Mutating a nanobody against a gp53-like domain-containing protein

This site poses a problem of mixed chemistry. Acidic and basic side chains lie near one another, among polar loops and patches of nonpolar surface, and a binder has to accommodate them all at once. The target is a gp53-like domain-containing protein from Enterobacteriaceae, possibly a single domain of it, and the binder is a nanobody.

Target sequence: MMPVSRYLCIFINVGLQYSISEPDTETVVYTLPGGYKLMAFNRLVNNSTAVGTGVTTHITFPQAFPSRLIAVFATKKNYVQAVVSCENQSLTGFDAVVTLITTIAGGITSTRAMFFAIGK

Starting nanobody: QVQLVESGGGLVQSGDSLRLSCTASGRTSGLGVMGWYRQAPGKRRELVADIDSRGDTIYADSVKGRFTISRDNTKDTVYLQMNSLKPEDTAVYYCNADPGVGPLEYWGKGTQVTVSS

Predicted starting complex, target first:
């Protein structure tokens, strides 16, 4: 008798369901048991060309969280080294504040950041 | 396992227009950002423009207002419309596709654009 395989069959039978939504190749939303959502996505963010100047872009989540935002994380994807703060958080979005650590060549004032959010 | 094939390069005069195309083939699921870089002799390869899967674009300041990038996701094709060409736009133009994951991004072999005065 294999007790582990019996317990695994029980978990499968109680419908521990999840779903995946991929509205584009740079966005995924997982809906997990317990009503939790995980979201990974990329967005354009505004940036200055000067070190130390924060520029704000409002970011809307791929889907709204129904009841709680637990955390949102950000980092820069390309072209510039910067700190990204996630401020004024709500169930529908937040403000990304981008502050450069290095200057950016080519006069580029819109770049990409990567975001990860968890909630329910 | 993605191949990028550029077309549309050539020799033109200052003020002319060209349209570059780049088609991805093979295992093209998961391509995120597609775009164009250029390299002139003796210079570093530089971003010209890119476009992500949402259609959001980035342009180098030197080409803003003159170049337009666009994308047809049904054909896995990215286009660069280059208007008001200048001699300083002379370079090899490379198509790029970022798979989002993995150790390598994909590059085309490049197409020469030459703008005479």
């Amino acid at each position: 008798m294999m007790p582990v395989s019996r317990y695994l069959c029980i978990f499968i039978n109680v419908g521990l369901q999840y779903s995946i939504s991929e509205p584009d190749t740079e966005t995924v939303v997982y809906t997990l048991p317990g009503g939790y959502k995980l979201m990974a996505f990329n967005r354009l963010v505004n940036n200055s060309t000067a070190v130390g100047t924060g520029v704000t872009t409002h970011i809307t989540f791929p889907q709204a969280f129904p009841s709680r935002l637990i955390a949102v994380f950000a980092t820069k994807k390309n072209y510039v080294q910067a700190v990204v703060s996630c401020e004024n958080q709500s169930l529908t979005g937040f403000d990304a504040v981008v502050t450069l650590i290095t200057t950016i060549a080519g006069g580029i004032t819109s770049t990409r950041a990567m975001f990860f959010a968890i909630g329910k | 396992q993605v191949q990028l094939v550029e077309s549309g390069g050539g020799l033109v005069q200052s003020g002319d227009s060209l349209r570059l195309s780049c088609t991805a083939s093979g295992r093209t699921s998961g391509l995120g950002v597609m775009g164009w870089y250029r390299q002139a002799p003796g210079k570093r390869r530089e971003l010209v423009a890119d476009i992500d899967s949402r259609g959001d674009t980035i342009y180098a300041d030197s080409v803003k207002g003159r170049f337009t990038i666009s994308r047809d996701n049904t054909k896995d094709t990215v286009y660069l419309q280059m208007n008001s060409l200048k001699p300083e736009d002379t370079a090899v133009y490379y198509c790029n596709a970022d798979p989002g994951v993995g150790p390598l991004e994909y590059w085309g072999k490049g197409t020469q654009v030459t703008v005479s005065s």

Every structure and outcome here is a computer prediction, with no laboratory measurement behind it. Residues are numbered sequentially along each chain, not by an antibody scheme. Each step mutates the parent, meaning the best nanobody so far, and is judged against it.

Step 1. Ile58, in the binder's CDR2 loop, rests against target Leu44, Tyr79, Ser110, Thr111 and Arg112. Is predicted binding weaker or stronger with Ile58 to Ala? Result: much weaker, and the parent stays. No reliable bound structure emerges. A lone methyl group is probably too little to cover this partly nonpolar patch.

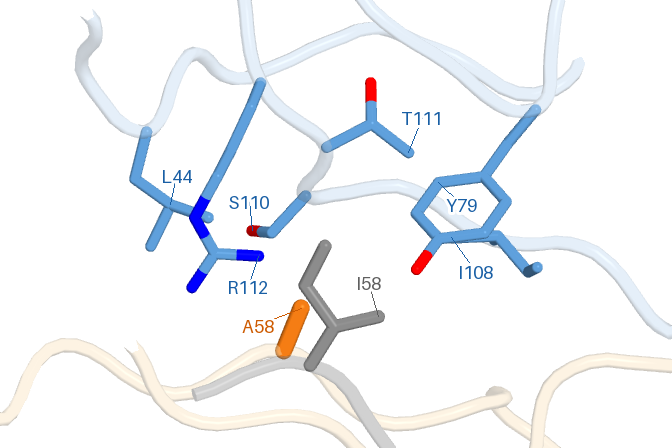
Ile58 to Ala near target Leu44, Tyr79 and Arg112, with the old side chain gray, the new one orange and target residues blue. In every panel, a dashed line is a polar contact in that particular model; only those that persist from model to model count as bonds in the text.

Step 2. Arg54, also in CDR2, lies against target Asp24 and Arg43, despite sharing the latter's positive charge. Does Arg54 to Thr improve the modelled fit? Result: no, predicted binding worsens greatly, and the mutation is dropped. The variant cannot be placed with confidence. Arginine's reach and attraction to acidic Asp24 may outweigh any repulsion from Arg43.

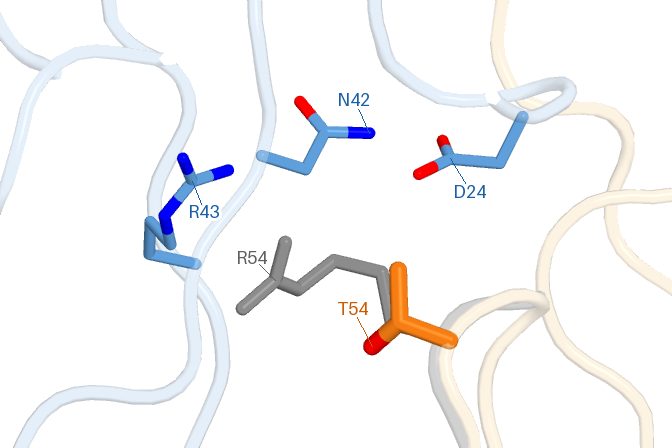
Arg54 to Thr, with target Asp24, Asn42 and Arg43.

Step 3. Asp50 in CDR2 hydrogen-bonds to target Tyr79 and forms a salt bridge with target Arg112. What does Asp50 to Ser do to predicted affinity? Result: it reduces it sharply, so Asp50 stays. There is no dependable complex to inspect, but a short, neutral serine cannot replace a salt bridge, which is the likely cost.

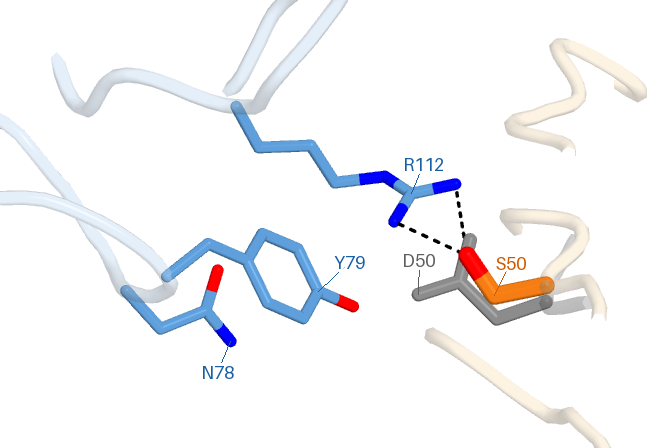
Asp50 to Ser, with target Asn78, Tyr79 and Arg112.

Step 4. The binder's Arg54 contacts target Asp24 and Arg43. True or false: Arg54 to Pro would boost predicted affinity. Result: false; it goes down, and the parent stays. Proline still leans on Asp24 but leaves Arg43. Lost charge and reach are again plausible causes, though the contacts do not explain why proline costs less than threonine.

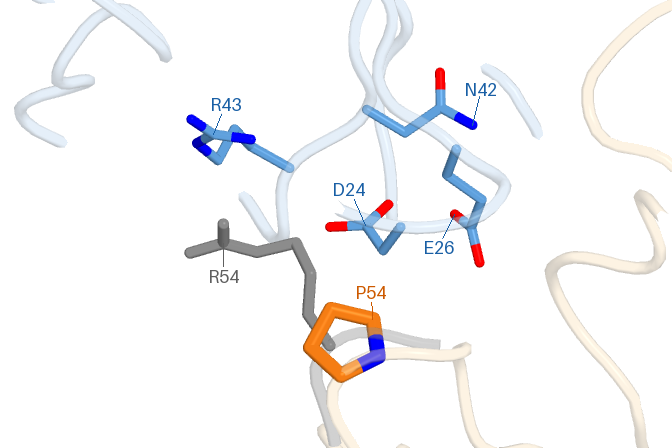
Arg54 to Pro, with target Asp24, Glu26, Asn42 and Arg43.

Step 5. In CDR2, Thr57 only grazes target Leu44, while Ile58 covers the patch running from Leu44 to Arg112. Is modelled binding weaker or stronger with Thr57 to Ser plus Ile58 to Asn? Result: far weaker, and neither is kept. The binding mode becomes uncertain. A polar amide replacing the well-packed isoleucine is the natural suspect, but the mutations are not tested separately.

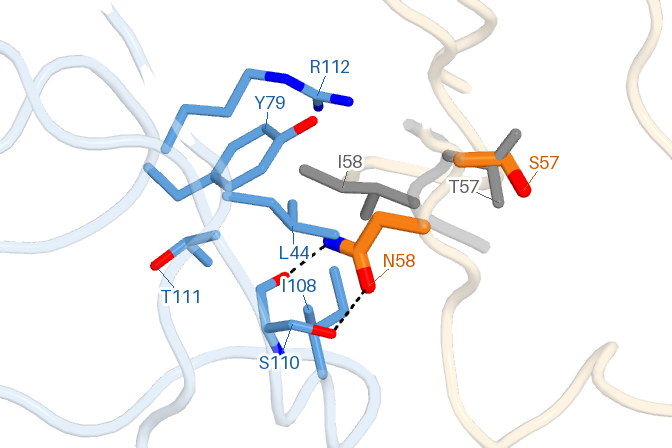
Ile58 to Asn and Thr57 to Ser, with target residues including Leu44, Tyr79 and Arg112.

Step 6. Binder Arg54 meets target Asp24 and Arg43, and Asp98 in CDR3 forms a salt bridge with target Lys77. Does Arg54 to Pro plus Asp98 to Phe improve computed complementarity? Result: no, predicted binding worsens severely, and both are discarded. No convincing complex forms. Proline alone is less damaging, which suggests that phenylalanine adds harm, perhaps through its rigid bulk.

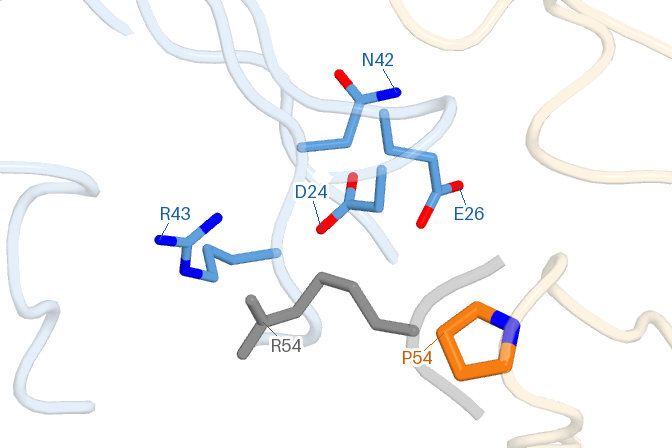
Arg54 to Pro, with target Asp24, Glu26, Asn42 and Arg43.

Step 7. Arg54 of the binder reaches across to target Asp24 and Arg43. How does Arg54 to Tyr affect expected affinity? Result: it lowers it greatly, and the parent stands. The model settles on no trustworthy arrangement. Tyrosine is large and can hydrogen-bond, but apparently that is no substitute for a flexible, positive side chain.

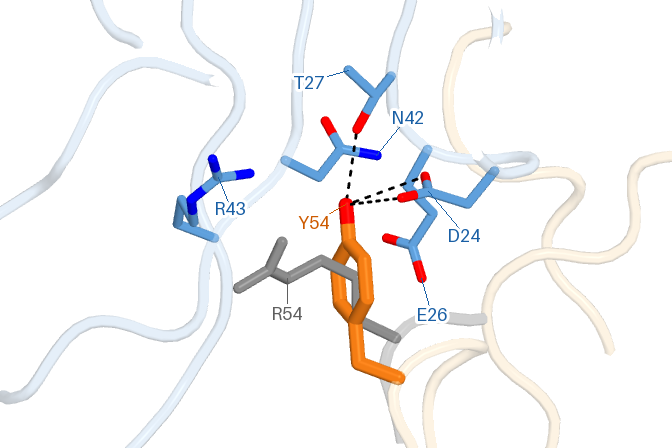
Arg54 to Tyr, with target residues including Asp24, Glu26 and Arg43.

Step 8. Binder Ile58 sits against target Leu44, Tyr79 and Ser110 through Arg112. True or false: Ile58 to Lys would raise modelled affinity. Result: false; it falls steeply, so Ile58 remains. The variant has no well-defined bound position. Lysine would bring a charge onto a partly nonpolar patch beside the positive Arg112, probably a poor match on both grounds.

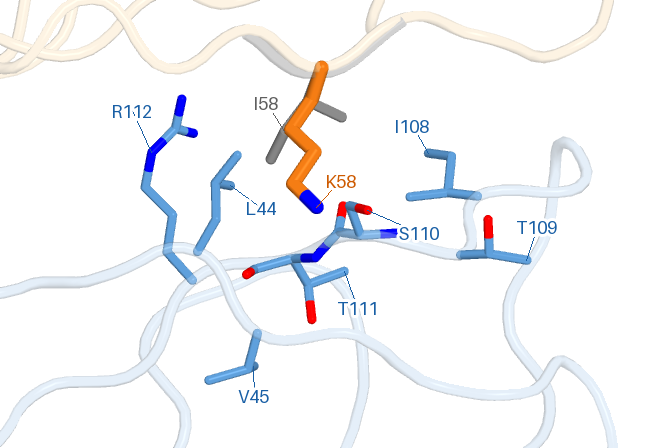
Ile58 to Lys, laid onto the parent's pose, with target residues including Leu44, Ile108 and Arg112.

Step 9. The same isoleucine touches both the nonpolar Leu44 and the basic Arg112 of the target. Is predicted binding weaker or stronger with Ile58 to Asp? Result: much weaker, and the parent is unchanged. Again no credible complex appears. With both signs of charge faring badly, the position seems to need a hydrocarbon side chain.

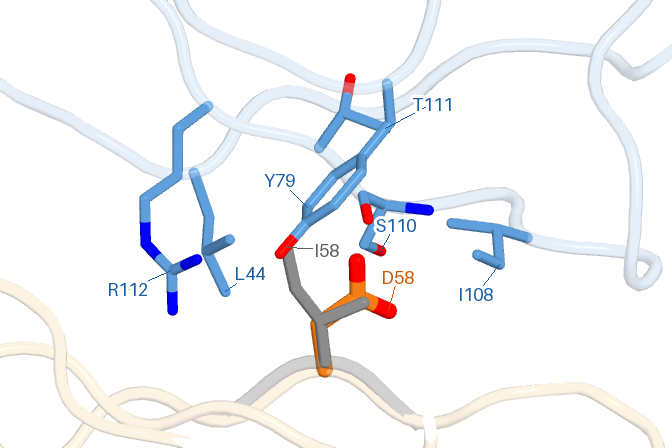
Ile58 to Asp, laid onto the parent's pose, with target residues including Leu44, Tyr79 and Arg112.

Step 10. Ser53 in CDR2 hydrogen-bonds to Thr25, in a target loop. Does Ser53 to Asn improve the computed fit? Result: no, predicted binding is far worse, and the mutation is set aside. The nanobody's placement becomes unreliable. Asparagine can also hydrogen-bond, so the trouble may be its extra size so near the target loop.

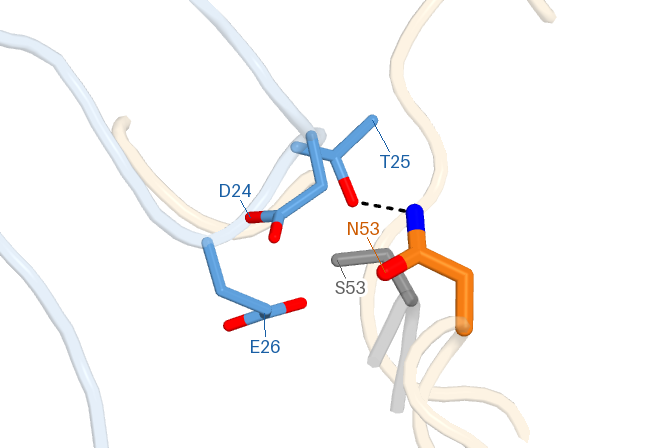
Ser53 to Asn, with target Asp24, Thr25 and Glu26.

Step 11. Binder Ser53 bonds to target Thr25, and binder Asp98 pairs with target Lys77. What does Ser53 to Gly plus Asp98 to Met do to predicted affinity? Result: it raises it, and this double mutant becomes the parent. Gly53 brushes target Asp24, Thr25 and Glu26, while Met98 lightly touches target Asn78. Both original polar interactions are gone, so the contacts do not explain the gain. Glycine may let the loops nestle together, but neither mutation can be credited alone.

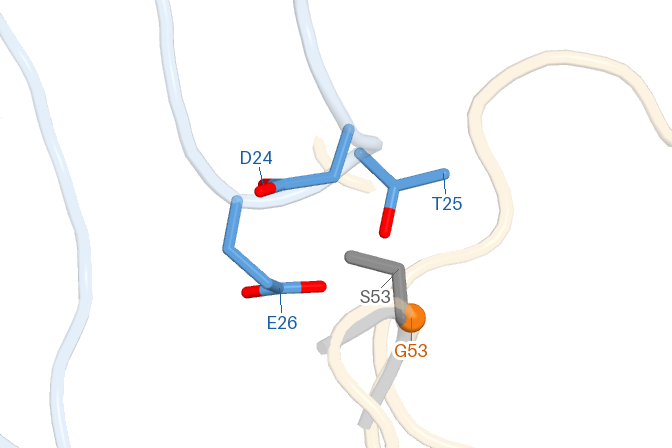
Ser53 to Gly, with target Asp24, Thr25 and Glu26.

Step 12. Binder Asp50 engages target Tyr79 by a hydrogen bond and target Arg112 by a salt bridge. True or false: Asp50 to Ala would boost expected affinity. Result: false; it drops heavily, and Asp50 is retained. No bound structure is convincing. Alanine and serine both remove the carboxylate, pointing to a need for negative charge opposite Arg112.

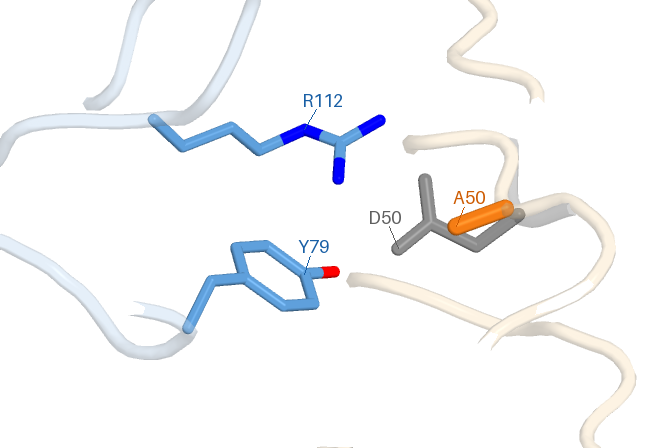
Asp50 to Ala, laid onto the parent's pose, with target Tyr79 and Arg112.

Step 13. Binder Ile58 still contacts target Leu44, Tyr79, Ser110, Thr111 and Arg112. Is computed binding weaker or stronger with Ile58 to Leu? Result: weaker, so the parent stays. Leucine lies against target Ile108 and Ser110 instead. Its nonpolar character may be why it costs less than the charged replacements, but it branches farther from the backbone than isoleucine, and that shape seems to fit less well.

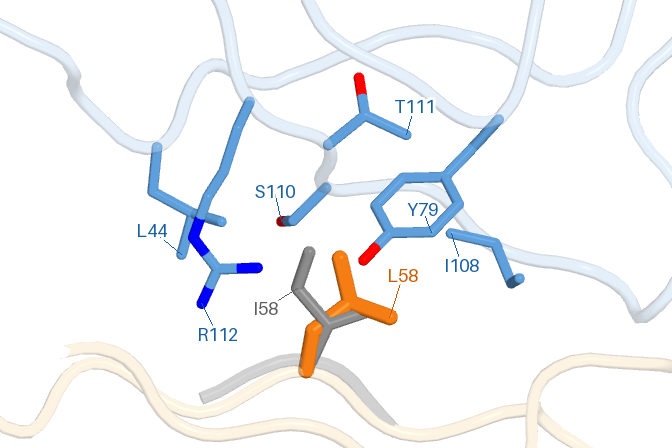
Ile58 to Leu, with target residues including Leu44, Ile108 and Ser110.

Step 14. Val33 in CDR1 rests on target Arg112. Does Val33 to Leu improve modelled complementarity? Result: no, predicted binding is about the same, and Val33 stays. Leucine skims target Glu26, Lys77, Asn78 and Arg112, and the binder's Gly53 gains a backbone hydrogen bond to Glu26. These gains may simply offset the looser contact with Arg112.

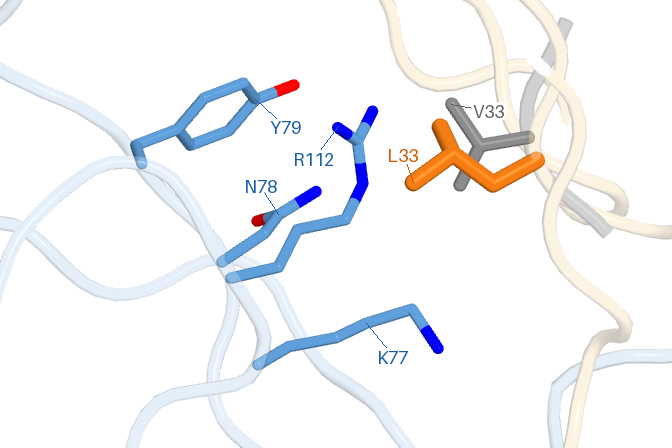
Val33 to Leu, with target Lys77, Asn78, Tyr79 and Arg112.

Step 15. Pro99 in CDR3 has no lasting contact with the target. How does Pro99 to Val affect predicted affinity? Result: it raises it, and Val99 joins Gly53 and Met98 in the new parent. Valine itself only grazes target Lys77, but backbone hydrogen bonds appear from binder Leu31 to target Thr25, Gly53 to target Glu26, and Gly100 to target Lys77. Removing proline's ring probably frees CDR3 to settle against the target, making the benefit largely indirect.

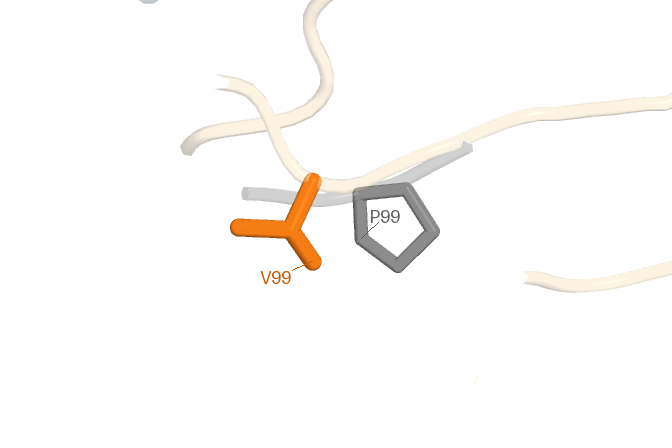
Pro99 to Val, with no target residue close enough to be drawn.

Step 16. Leu31 in CDR1 makes a backbone hydrogen bond to target Thr25. True or false: Leu31 to Tyr would increase computed affinity. Result: false; it stays roughly level, and the parent is kept. Tyrosine preserves that bond, although binder Gly100 loses its bond to target Lys77. A contact made through the backbone plausibly leaves some freedom in the side chain.

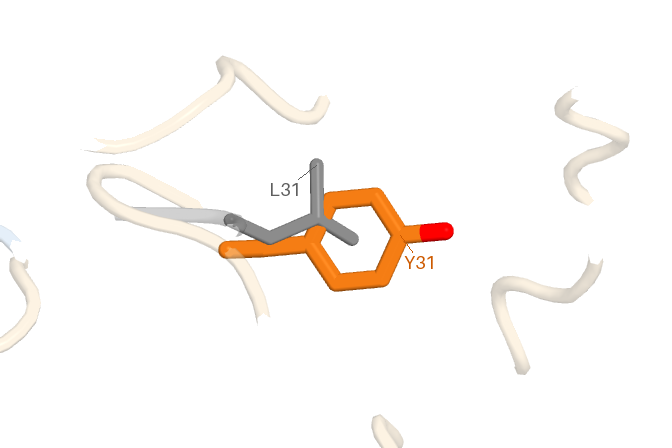
Leu31 to Tyr, with no target residue close enough to be drawn.

Step 17. Binder Leu31 bonds to target Thr25, and in the current parent Met98 packs against target Lys77 and Asn78. Is predicted binding weaker or stronger with Leu31 to Gln plus Met98 to Ile? Result: weaker, and neither is carried forward. Gln31 keeps the Thr25 bond, but Ile98 makes no consistent contact. Backbone hydrogen bonds also vanish from binder Gly100 to target Asn42 and Lys77, and from binder Val101 to target Thr25. The branched isoleucine may unsettle CDR3, though a contribution from glutamine cannot be excluded.

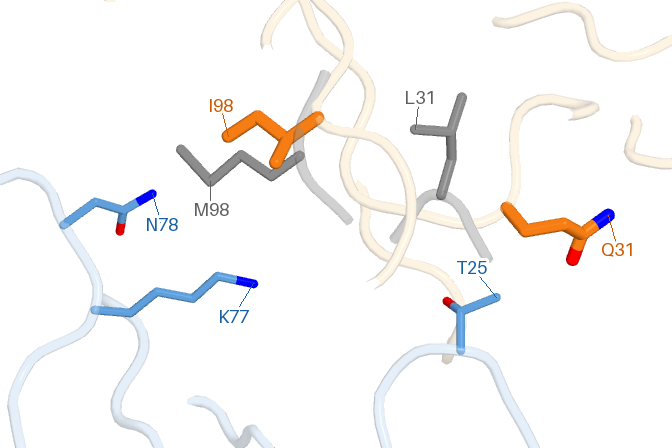
Leu31 to Gln and Met98 to Ile, with target Thr25, Lys77 and Asn78.

Step 18. Binder Arg54 now lies against target Asp24, Glu26 and Arg43, forming a salt bridge with Asp24. Does Arg54 to Phe improve the modelled fit? Result: no, predicted binding worsens greatly, and Arg54 stays. Phenylalanine touches only Asp24 and cannot form the salt bridge. Every replacement tried here is neutral and does worse, suggesting that this acidic loop favors a positive partner.

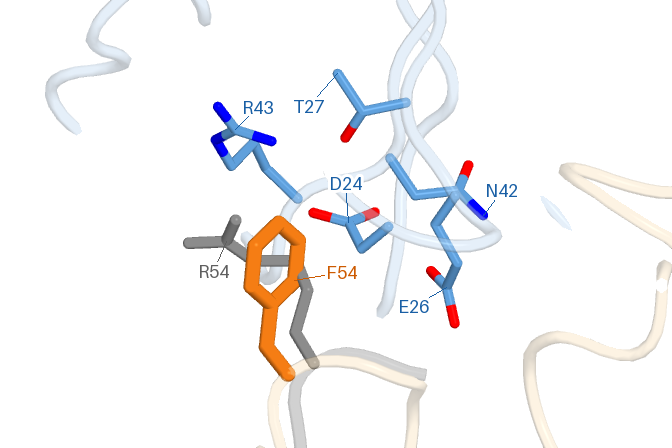
Arg54 to Phe, with target residues including Asp24, Glu26 and Arg43.

Step 19. In this parent, binder Ile58 contacts target Leu44, Ile108, Thr111 and Arg112. What does Ile58 to Val do to expected affinity? Result: it raises it, and the mutation is kept. Valine packs only against Ile108. Binder Asp50 gains a hydrogen bond to target Asn78, while binder Val33 comes away from Arg112. Valine retains isoleucine's nonpolar character and its branch at the beta carbon, next to the backbone, and being one carbon smaller may let the interface settle better.

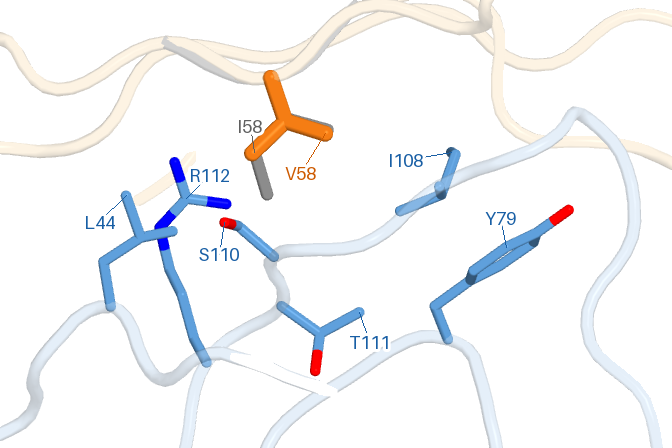
Ile58 to Val, with target residues including Leu44, Ile108 and Arg112.

The best design overall carries Ser53 to Gly, Ile58 to Val, Asp98 to Met and Pro99 to Val. It is predicted to bind far better than the starting nanobody, and its interface is modelled with confidence.

Final nanobody: QVQLVESGGGLVQSGDSLRLSCTASGRTSGLGVMGWYRQAPGKRRELVADIDGRGDTVYADSVKGRFTISRDNTKDTVYLQMNSLKPEDTAVYYCNAMVGVGPLEYWGKGTQVTVSS

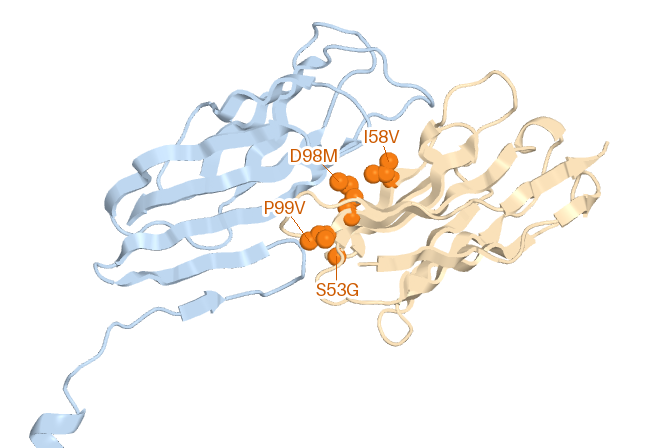
The whole final complex, with the target pale blue, the binder pale orange and side chains that differ from the start as orange spheres.

What does this target want from a binder? The predictions favor a CDR2 that answers its charges. Binder Asp50 and Asp52 form salt bridges with target Arg112, and the backbone of Asp56 hydrogen-bonds to it, though only Asp50 is probed by mutation. Binder Arg54 supplies a long, positive side chain for target Asp24. Position 58 does best with a nonpolar, beta-branched residue, valine ahead of isoleucine, beside target Ile108.

The predictions also favor loops that can approach closely enough to bond through their backbones. Binder Leu31, Val33 and Gly53 meet target Thr25 and Glu26 this way, and Val99, Gly100 and Gly102 do the same with target Lys77. Binder Val101 adds nonpolar packing around target Val28 and Ala40. Gly53 and the flexible Met98 are supported only as a pair. Framework contacts, untested here, complete the interface, including binder Tyr37 and Leu47 against target Tyr79.

The predictions argue against removing the charge at binder position 50 or 54, placing alanine, leucine or a charged residue at 58, using asparagine at 53, and keeping proline at 99. Asparagine at 58 and phenylalanine or isoleucine at 98 are suspect, but appear only alongside other mutations. Tyrosine at 31 and leucine at 33 are tolerated with no predicted gain.